The binder, an antibody Fv, covers a mostly helical face of a bacterial ChlI/MoxR AAA lid domain-containing protein, where several arginines lie among small hydrophobic patches. All structures and binding effects here are computed from models of the interface, not measured.

Target sequence: MTVEDSVLDYVVRIAAESRRSPDLILGASPRAAVHLLRAAKAAAAIDGRDFVTPDDVKSLATPTLRHRLVLKAEAEIEGLDADAVCKRVLARLDVPR

Starting design: VH: EVQLVQSGAEVKKPGESLRISCKGSGYTSTIYIIEWVRQMPGKGLEWMGDIALSESDITYSPSFQGHVTISADKSISTAYLQWSSLKASDTAMYYCARLDLGKSLEYEYWGQGTLVTVSS VL: DIVMTQTPLSLPVTPGEPASISCKSSQSLLEEVLSENALTWYLQKPGQSPQLLIYWASDRASGVPDRFSGSGSGTDFTLKISRVEAEDVGVYYCQNDLLDPLTFGQGTKLEIK

In silico complex, binder last:
């Protein structure tokens, strides 16, 4: 399974950006990037491909990360959940082409 | 072949600073994670934290946050573990381990360990 | 923090006999997207660095003999050695690889009696 360096970097940046979120007590660790990449590889394989795309990573980021985040009480009171925070994190990042 | 070579054993006094290193070689990708693990004399393994070198993105175990600093210099493929003021309780073996995101997520490589002895 | 509890803590075994080590986690280690359990086993032989044995609960690392097998799911995991050899002595650790902090079990010391 081929993964270009730009895609690997994107995976690491998603985890890093979650740790900069003002909505979280605890963001996703670098180990969470390992799990996200494994999920993206599985998705590519199911689709019959031997390479991972940035879209594979982006589509799996929310379901992979939702259980790895700890929200601040203020964010929960505002009605945010982990999925909403994941979407905000992804929106702040450029998707590699 | 992948290798992690740690800096040599250290004998220090309480209050001194120290930085130990973990240098990697043999990888074709610069996108990897270095973990630090402590083993106190006669005790088990303790996860201290990790760093994704490409982003200098660091995670600490709550037990070690504020007590050590993890850092890296990706230009020389080296991760660091640092104390500003050592305590006798920091006496332990310290291991680094590496996971290469570009090749296989299933492989993990370990350094040989760095023994740090802190005594008055 | 996910607490990892190993039993037994000491395991004397006669060469050629099977051995079994239990690891229990305080929370499920199931990674839901992958439907796999993020549980890793290591062996630390005397005087050596830890070495990877099993990852994702049941996958053997490269070069690990097939007499080692991992099983279990959720919170209950087992490492089995079908026939213990002298080179298997050391301390076995399980580790939570699901959520930070990536905690280890206390270790199980396997010895030849």
């Amino acid at each position: 399974m081929t993964v270009e360096d730009s895609v690997l970097d994107y995976v690491v940046r998603i985890a890093a950006e979650s740790r900069r979120s003002p909505d979280l007590i605890l963001g996703a660790s670098p180990r969470a990037a390992v799990h996200l990449l494994r999920a993206a590889k599985a998705a590519a394989a199911i689709d019959g491909r031997d390479f991972v795309t940035p879209d594979d990573v982006k589509s799996l980021a929310t379901p992979t990360l939702r259980h790895r985040l700890v929200l601040k009480a203020e964010a929960e009171i505002e009605g945010l959940d982990a999925d909403a925070v994941c979407k905000r994190v992804l929106a702040r990042l450029d998707v590699p082409r | 072949e992948v290798q992690l070579v740690q800096s040599g054993a250290e004998v220090k006094k309480p209050g001194e600073s120290l930085r130990i290193s973990c240098k990697g070689s043999g990888y074709t990708s610069t996108i990897y994670i270095i973990e630090w693990v402590r083993q106190m004399p006669g005790k088990g393994l303790e996860w201290m934290g990790d760093i994704a070198l490409s982003e200098s993105d660091i995670t600490y175990s709550p037990s070690f946050q504020g007590h050590v600093t993890i850092s890296a210099d990706k230009s020389i493929s080296t991760a660091y573990l640092q104390w500003s003021s050592l305590k006798a309780s920091d006496t332990a073996m310290y291991y680094c381990a590496r996971l290469d995101l570009g090749k296989s997520l299933e492989y993990e490589y370990w350094g040989q360990g760095t023994l740090v002895t802190v005594s008055s | 923090d996910i607490v990892m509890t190993q039993t037994p803590l000491s395991l004397p075994v006669t060469p050629g006999e099977p051995a079994s080590i239990s690891c229990k986690s305080s929370q499920s280690l199931l990674e839901e997207v992958l439907s796999e359990n993020a549980l890793t086993w290591y062996l630390q032989k005397p005087g050596q660095s830890p070495q990877l044995l099993i990852y994702w609960a049941s996958d053997r690392a490269s070069g690990v003999p097939d007499r080692f097998s991992g099983s279990g799911s959720g919170t209950d995991f087992t490492l089995k050695i079908s026939r213990v050899e002298a080179e298997d002595v050391g301390v076995y650790y399980c580790q939570n690889d699901l959520l930070d902090p990536l905690t280890f079990g206390q270790g199980t010391k396997l010895e030849i009696k």

Heavy- and light-chain residues carry the prefixes H: and L:, target residues have none, and numbering is sequential along each chain. Initially, the heavy chain covers the stretch from D5 to R19, the light chain reaches P63 and R68, and both meet the segment from S29 to R38. Each variant is built on the working design, the best so far, and compared with it.

L:D97→F with L:L102→Y, both in CDR-L3, leaves predicted binding about the same. The phenylalanine gives up a salt bridge to R31 but packs against R31, V34 and H35, while the tyrosine keeps leucine's contact with R31 and adds a hydrogen bond to S29. Gains and losses may cancel, and the starting design stays.

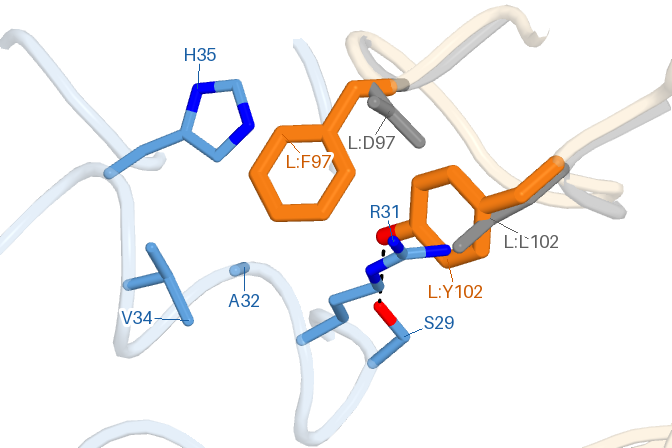
L:D97→F and L:L102→Y near S29, R31, V34 and H35, with old side chains in gray, new ones in orange and target residues in blue. Dashes in these pictures mark polar contacts in a single prediction; some don't hold up in repeat predictions, and the text doesn't count them.

H:L105→G in CDR-H3 with L:L34→V in CDR-L1 is predicted to boost binding. Glycine surrenders leucine's packing on L37 and makes a backbone hydrogen bond to R31, while valine still rests on R38 and A39. Nearby, H:E106 gains a salt bridge to R31 and the H:K103 backbone bonds to K41. Glycine's flexibility may let the loop settle differently, though either substitution could be responsible. Both enter the working design.

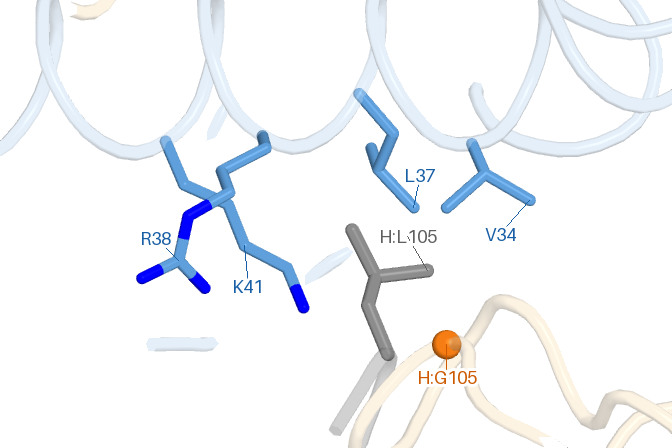
H:L105→G beside V34, L37, R38 and K41.

L:A38→P in CDR-L1 with L:D100→P in CDR-L3 ranks worse. The first proline sits more closely against H35, but the second replaces a hydrogen bond to S29 with simple packing. The H:G105 bond to R31 and a salt bridge from H:E55 to R20 also disappear. Proline restricts the backbone, which may suit these loops poorly.

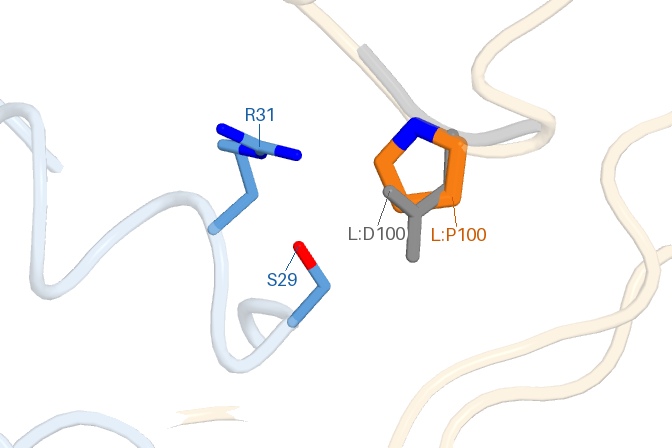
L:D100→P beside S29 and R31.

H:L99→F in CDR-H3 with L:V33→L in CDR-L1 is predicted to diminish binding sharply. Phenylalanine presses on R31 and V34, which leucine only grazed. The longer light-chain residue keeps P63 but exchanges A39 and T64 for L60. Hydrogen bonds to D5 and R31 vanish elsewhere, suggesting that the added bulk displaces neighboring loops.

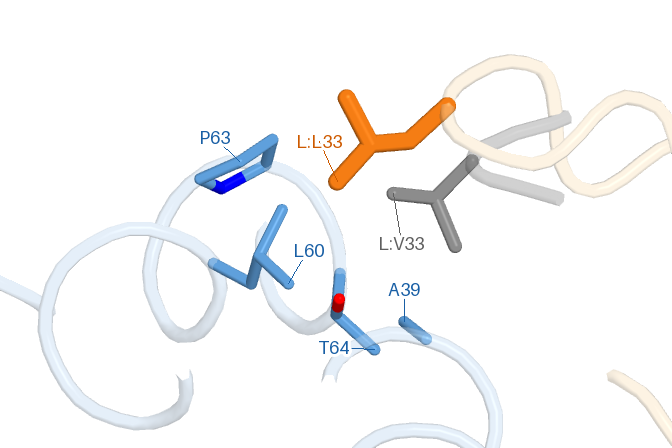
L:V33→L among A39, L60, P63 and T64.

H:D50→H in CDR-H2, paired with H:L99→F, comes out behind in the prediction. Histidine extends the packing on P30 to R31, and phenylalanine meets V34. However, CDR-H3 loses its backbone bonds to K41 and R31 and the H:E106 salt bridge. Removing an acid near R31 could contribute, as could crowding by the rings.

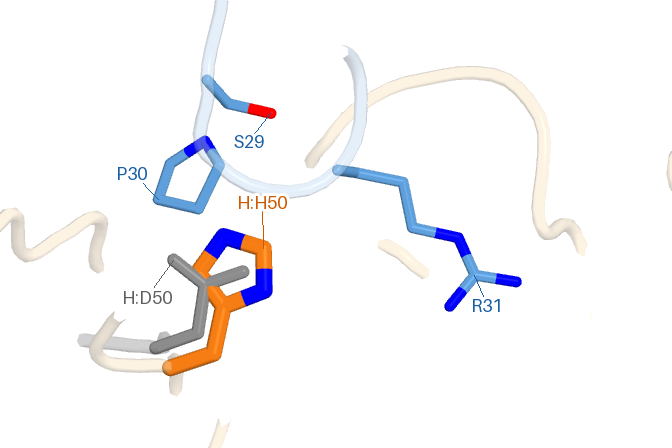
H:D50→H next to S29, P30 and R31.

H:S29→K in CDR-H1 with L:L102→V in CDR-L3 underperforms in silico. Serine hydrogen-bonded to D5, whereas lysine hardly reaches it: opposite charges form a salt bridge only when the geometry allows. Valine still touches R31, but H:E106 switches from R31 to R38, and backbone bonds to R19 and R31 are lost.

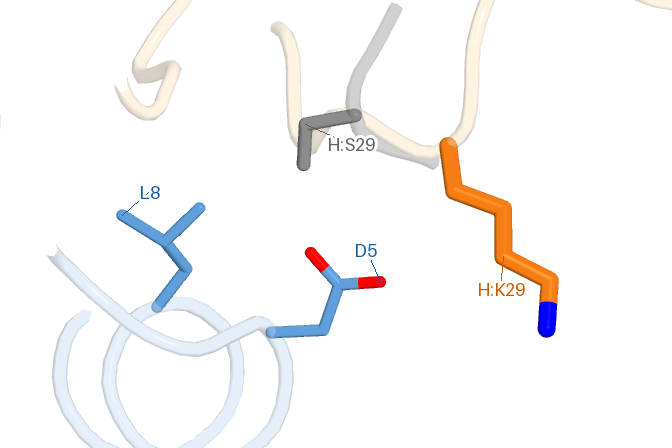
H:S29→K near D5 and L8.

H:L99→R with L:V34→Y is predicted to destabilize the complex considerably. The arginine brings a positive charge close to R31, which loses its links to H:G105 and H:E106. Tyrosine keeps valine's contacts with R38 and A39 and adds packing and a hydrogen bond at H35. Charge repulsion is a plausible cause, although the tyrosine may share the blame.

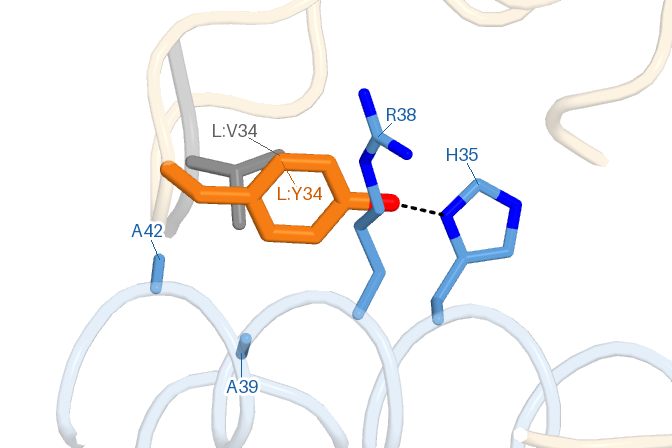
L:V34→Y among H35, R38, A39 and A42.

H:L99→Y with L:L98→K in CDR-L3 ranks far worse. Tyrosine fills in against R31 and V34, while hydrogen bonds to D5, R31 and K41 drop out elsewhere. Lysine preserves the backbone bond to R68, but adds positive charge facing an already basic surface. Either the bulk or the charge could be costly.

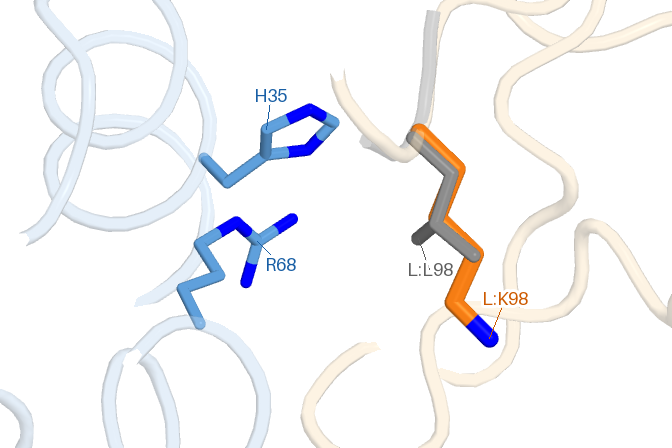
L:L98→K near H35 and R68.

H:I31→V in CDR-H1 with L:D97→T comes out ahead in the prediction. Valine retains L8 but releases D9 and V12. Threonine loses the R31 salt bridge while keeping the packing there and the backbone bond to H35. A repulsive approach between H:E55 and D9 disappears, which may help, but so do hydrogen bonds to D5 and K41, so the contacts do not fully explain the gain. Both substitutions are carried forward.

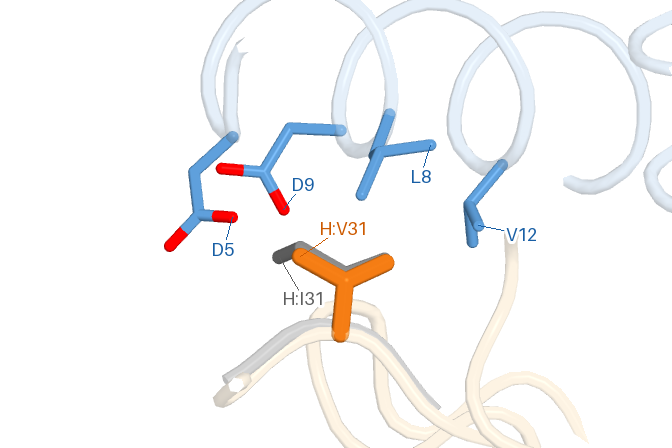
H:I31→V beside D5, L8, D9 and V12.

H:G102→Y in CDR-H3 with L:D100→L underperforms by a wide margin in silico. Tyrosine keeps the backbone bond to K41 and adds packing on V3 and L8, but leucine cannot reproduce aspartate's hydrogen bond to S29, and H:E55 again approaches D9. The extra hydrophobic contact apparently fails to offset the lost polar group or the lost flexibility of glycine.

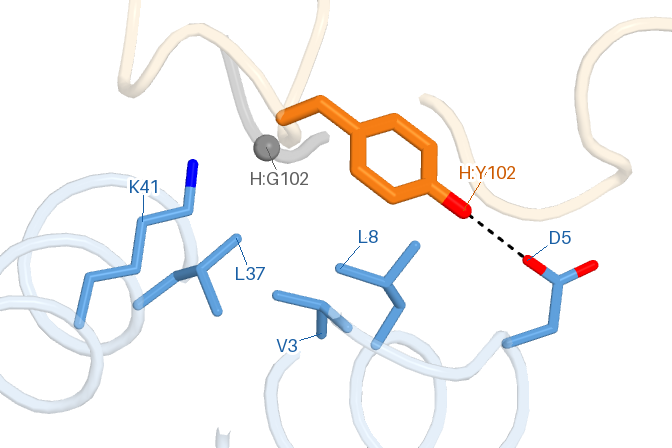
H:G102→Y near V3, L8, L37 and K41.

H:T59→S in CDR-H2 with H:L99→E ranks about level. Serine largely withdraws from R19, S29 and P30, where threonine packed. Glutamate keeps the V34 contact and forms a salt bridge to R31, though that arginine loses contacts with H:Y107 and L:T97. An acid seems tolerated here, but the working design is unchanged.

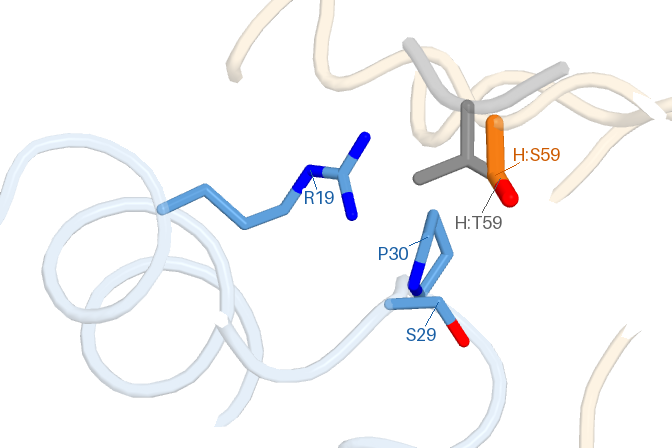
H:T59→S beside R19, S29 and P30.

H:T59→W with L:L99→D in CDR-L3 makes no clear difference to predicted binding. Tryptophan adds L26 to threonine's contacts, and aspartate replaces packing on R68 with a salt bridge, also hydrogen-bonding to S29. Meanwhile H:A52 leaves P30 and H:Y107 loses its bond to R31. Burying polar groups costs hydration, which may offset the new bonds. Neither substitution is kept.

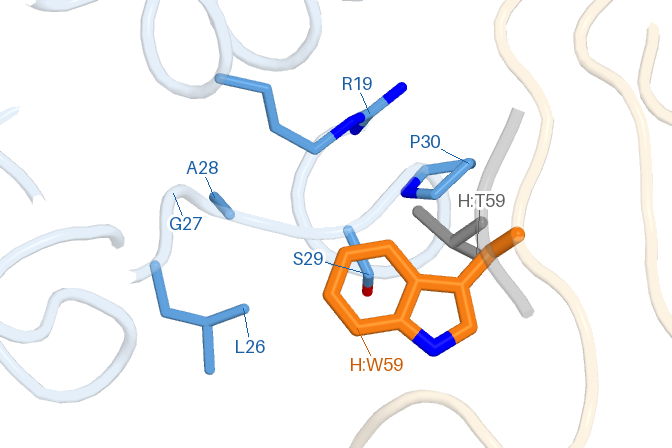
H:T59→W among R19, L26, S29 and P30.

L:V34→Y with L:L102→P is predicted to diminish binding. Tyrosine again hydrogen-bonds to H35, but L:E31 loses its own bond and packing there, so one partner seems merely to displace another. Proline maintains contact with R31, although it may strain CDR-L3.

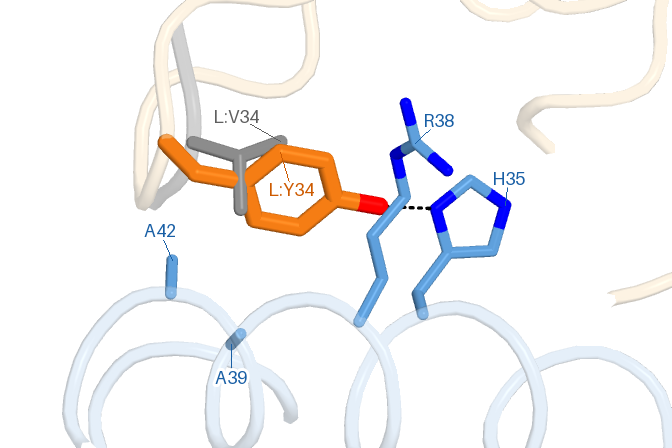
L:V34→Y near H35, R38 and A39.

H:L99→Y with L:D100→S comes out behind in the prediction. Tyrosine touches V34 as leucine did, and serine preserves the S29 hydrogen bond, while H:Y107 loses its bond to R31. These modest changes explain little. The ring may fit poorly, or aspartate's charge near R31 may matter beyond its hydrogen bond.

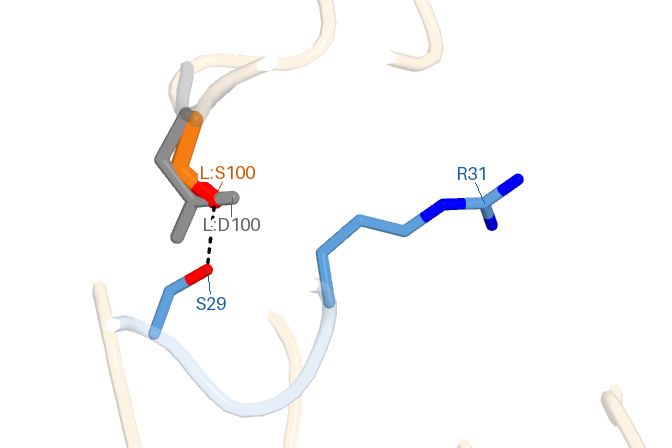
L:D100→S beside S29 and R31.

H:D57→L in CDR-H2 with L:L98→Y outperforms the working design in silico. Leucine sacrifices a salt bridge to R19 but spreads from A16 across A15, R19 and P30, and H:T59 now hydrogen-bonds to R19. Tyrosine keeps the backbone bond to R68. Covering this largely nonpolar patch is a plausible source of the gain, though the tyrosine's share is unknown. Both are retained.

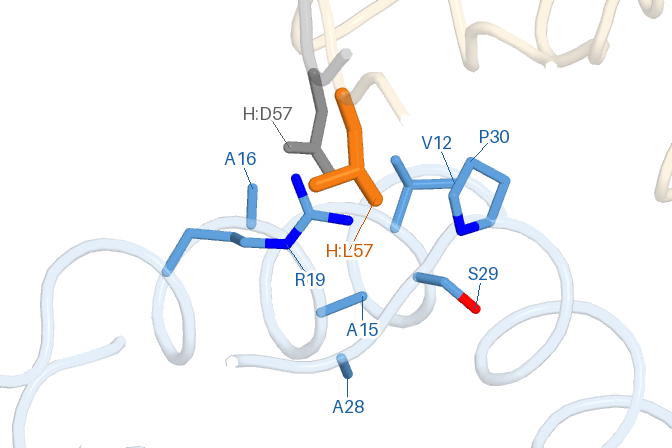
H:D57→L among A15, A16, R19 and P30.

This is the best design overall. It carries H:I31→V, H:D57→L, H:L105→G, L:L34→V, L:D97→T and L:L98→Y, ranks far better than the start, and has a confidently predicted interface.

Final design: VH: EVQLVQSGAEVKKPGESLRISCKGSGYTSTVYIIEWVRQMPGKGLEWMGDIALSESLITYSPSFQGHVTISADKSISTAYLQWSSLKASDTAMYYCARLDLGKSGEYEYWGQGTLVTVSS VL: DIVMTQTPLSLPVTPGEPASISCKSSQSLLEEVVSENALTWYLQKPGQSPQLLIYWASDRASGVPDRFSGSGSGTDFTLKISRVEAEDVGVYYCQNTYLDPLTFGQGTKLEIK

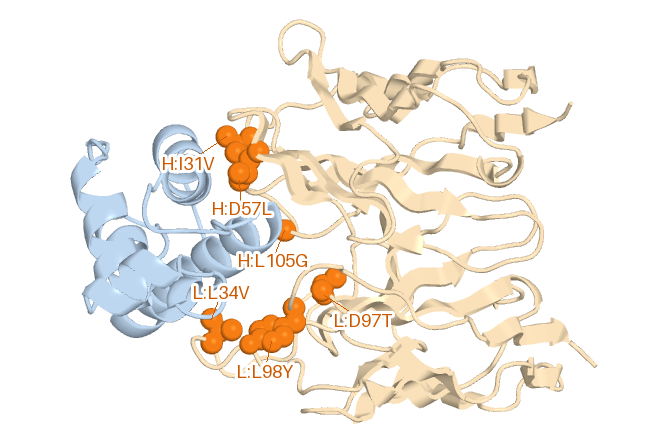
The final complex, with the target in pale blue, the binder in pale orange and the changed side chains as orange spheres.

On this target, the predictions favor aliphatic side chains over the nonpolar patches: H:V31 on L8, H:L57 across A15, A16 and P30, H:L99 and H:L101 on V34, and L:V33 and L:V34 around A39. They favor acids facing several arginines, with H:E55 at R20, H:E106 at R31, L:E36 and L:D59 at R38, and L:E31 at R68. L:W56 covers H35 and R38, L:D100 bonds to S29, and the backbones of H:I58, L:T97 and L:Y98 hold R19, H35 and R68. Salt bridges from positions H:57 and L:97 appear dispensable, and glycine is accommodated at H:105.

Because substitutions came in pairs, the cautions are inferences. The predictions argue against aromatic or positive residues at H:99, tyrosine at L:34, lysine at H:29 or L:98, proline at L:102, and replacing L:D100 or H:G102. Overall, they favor compact side chains that preserve the polar network around R31 over bulkier ones that simply touch more of the target.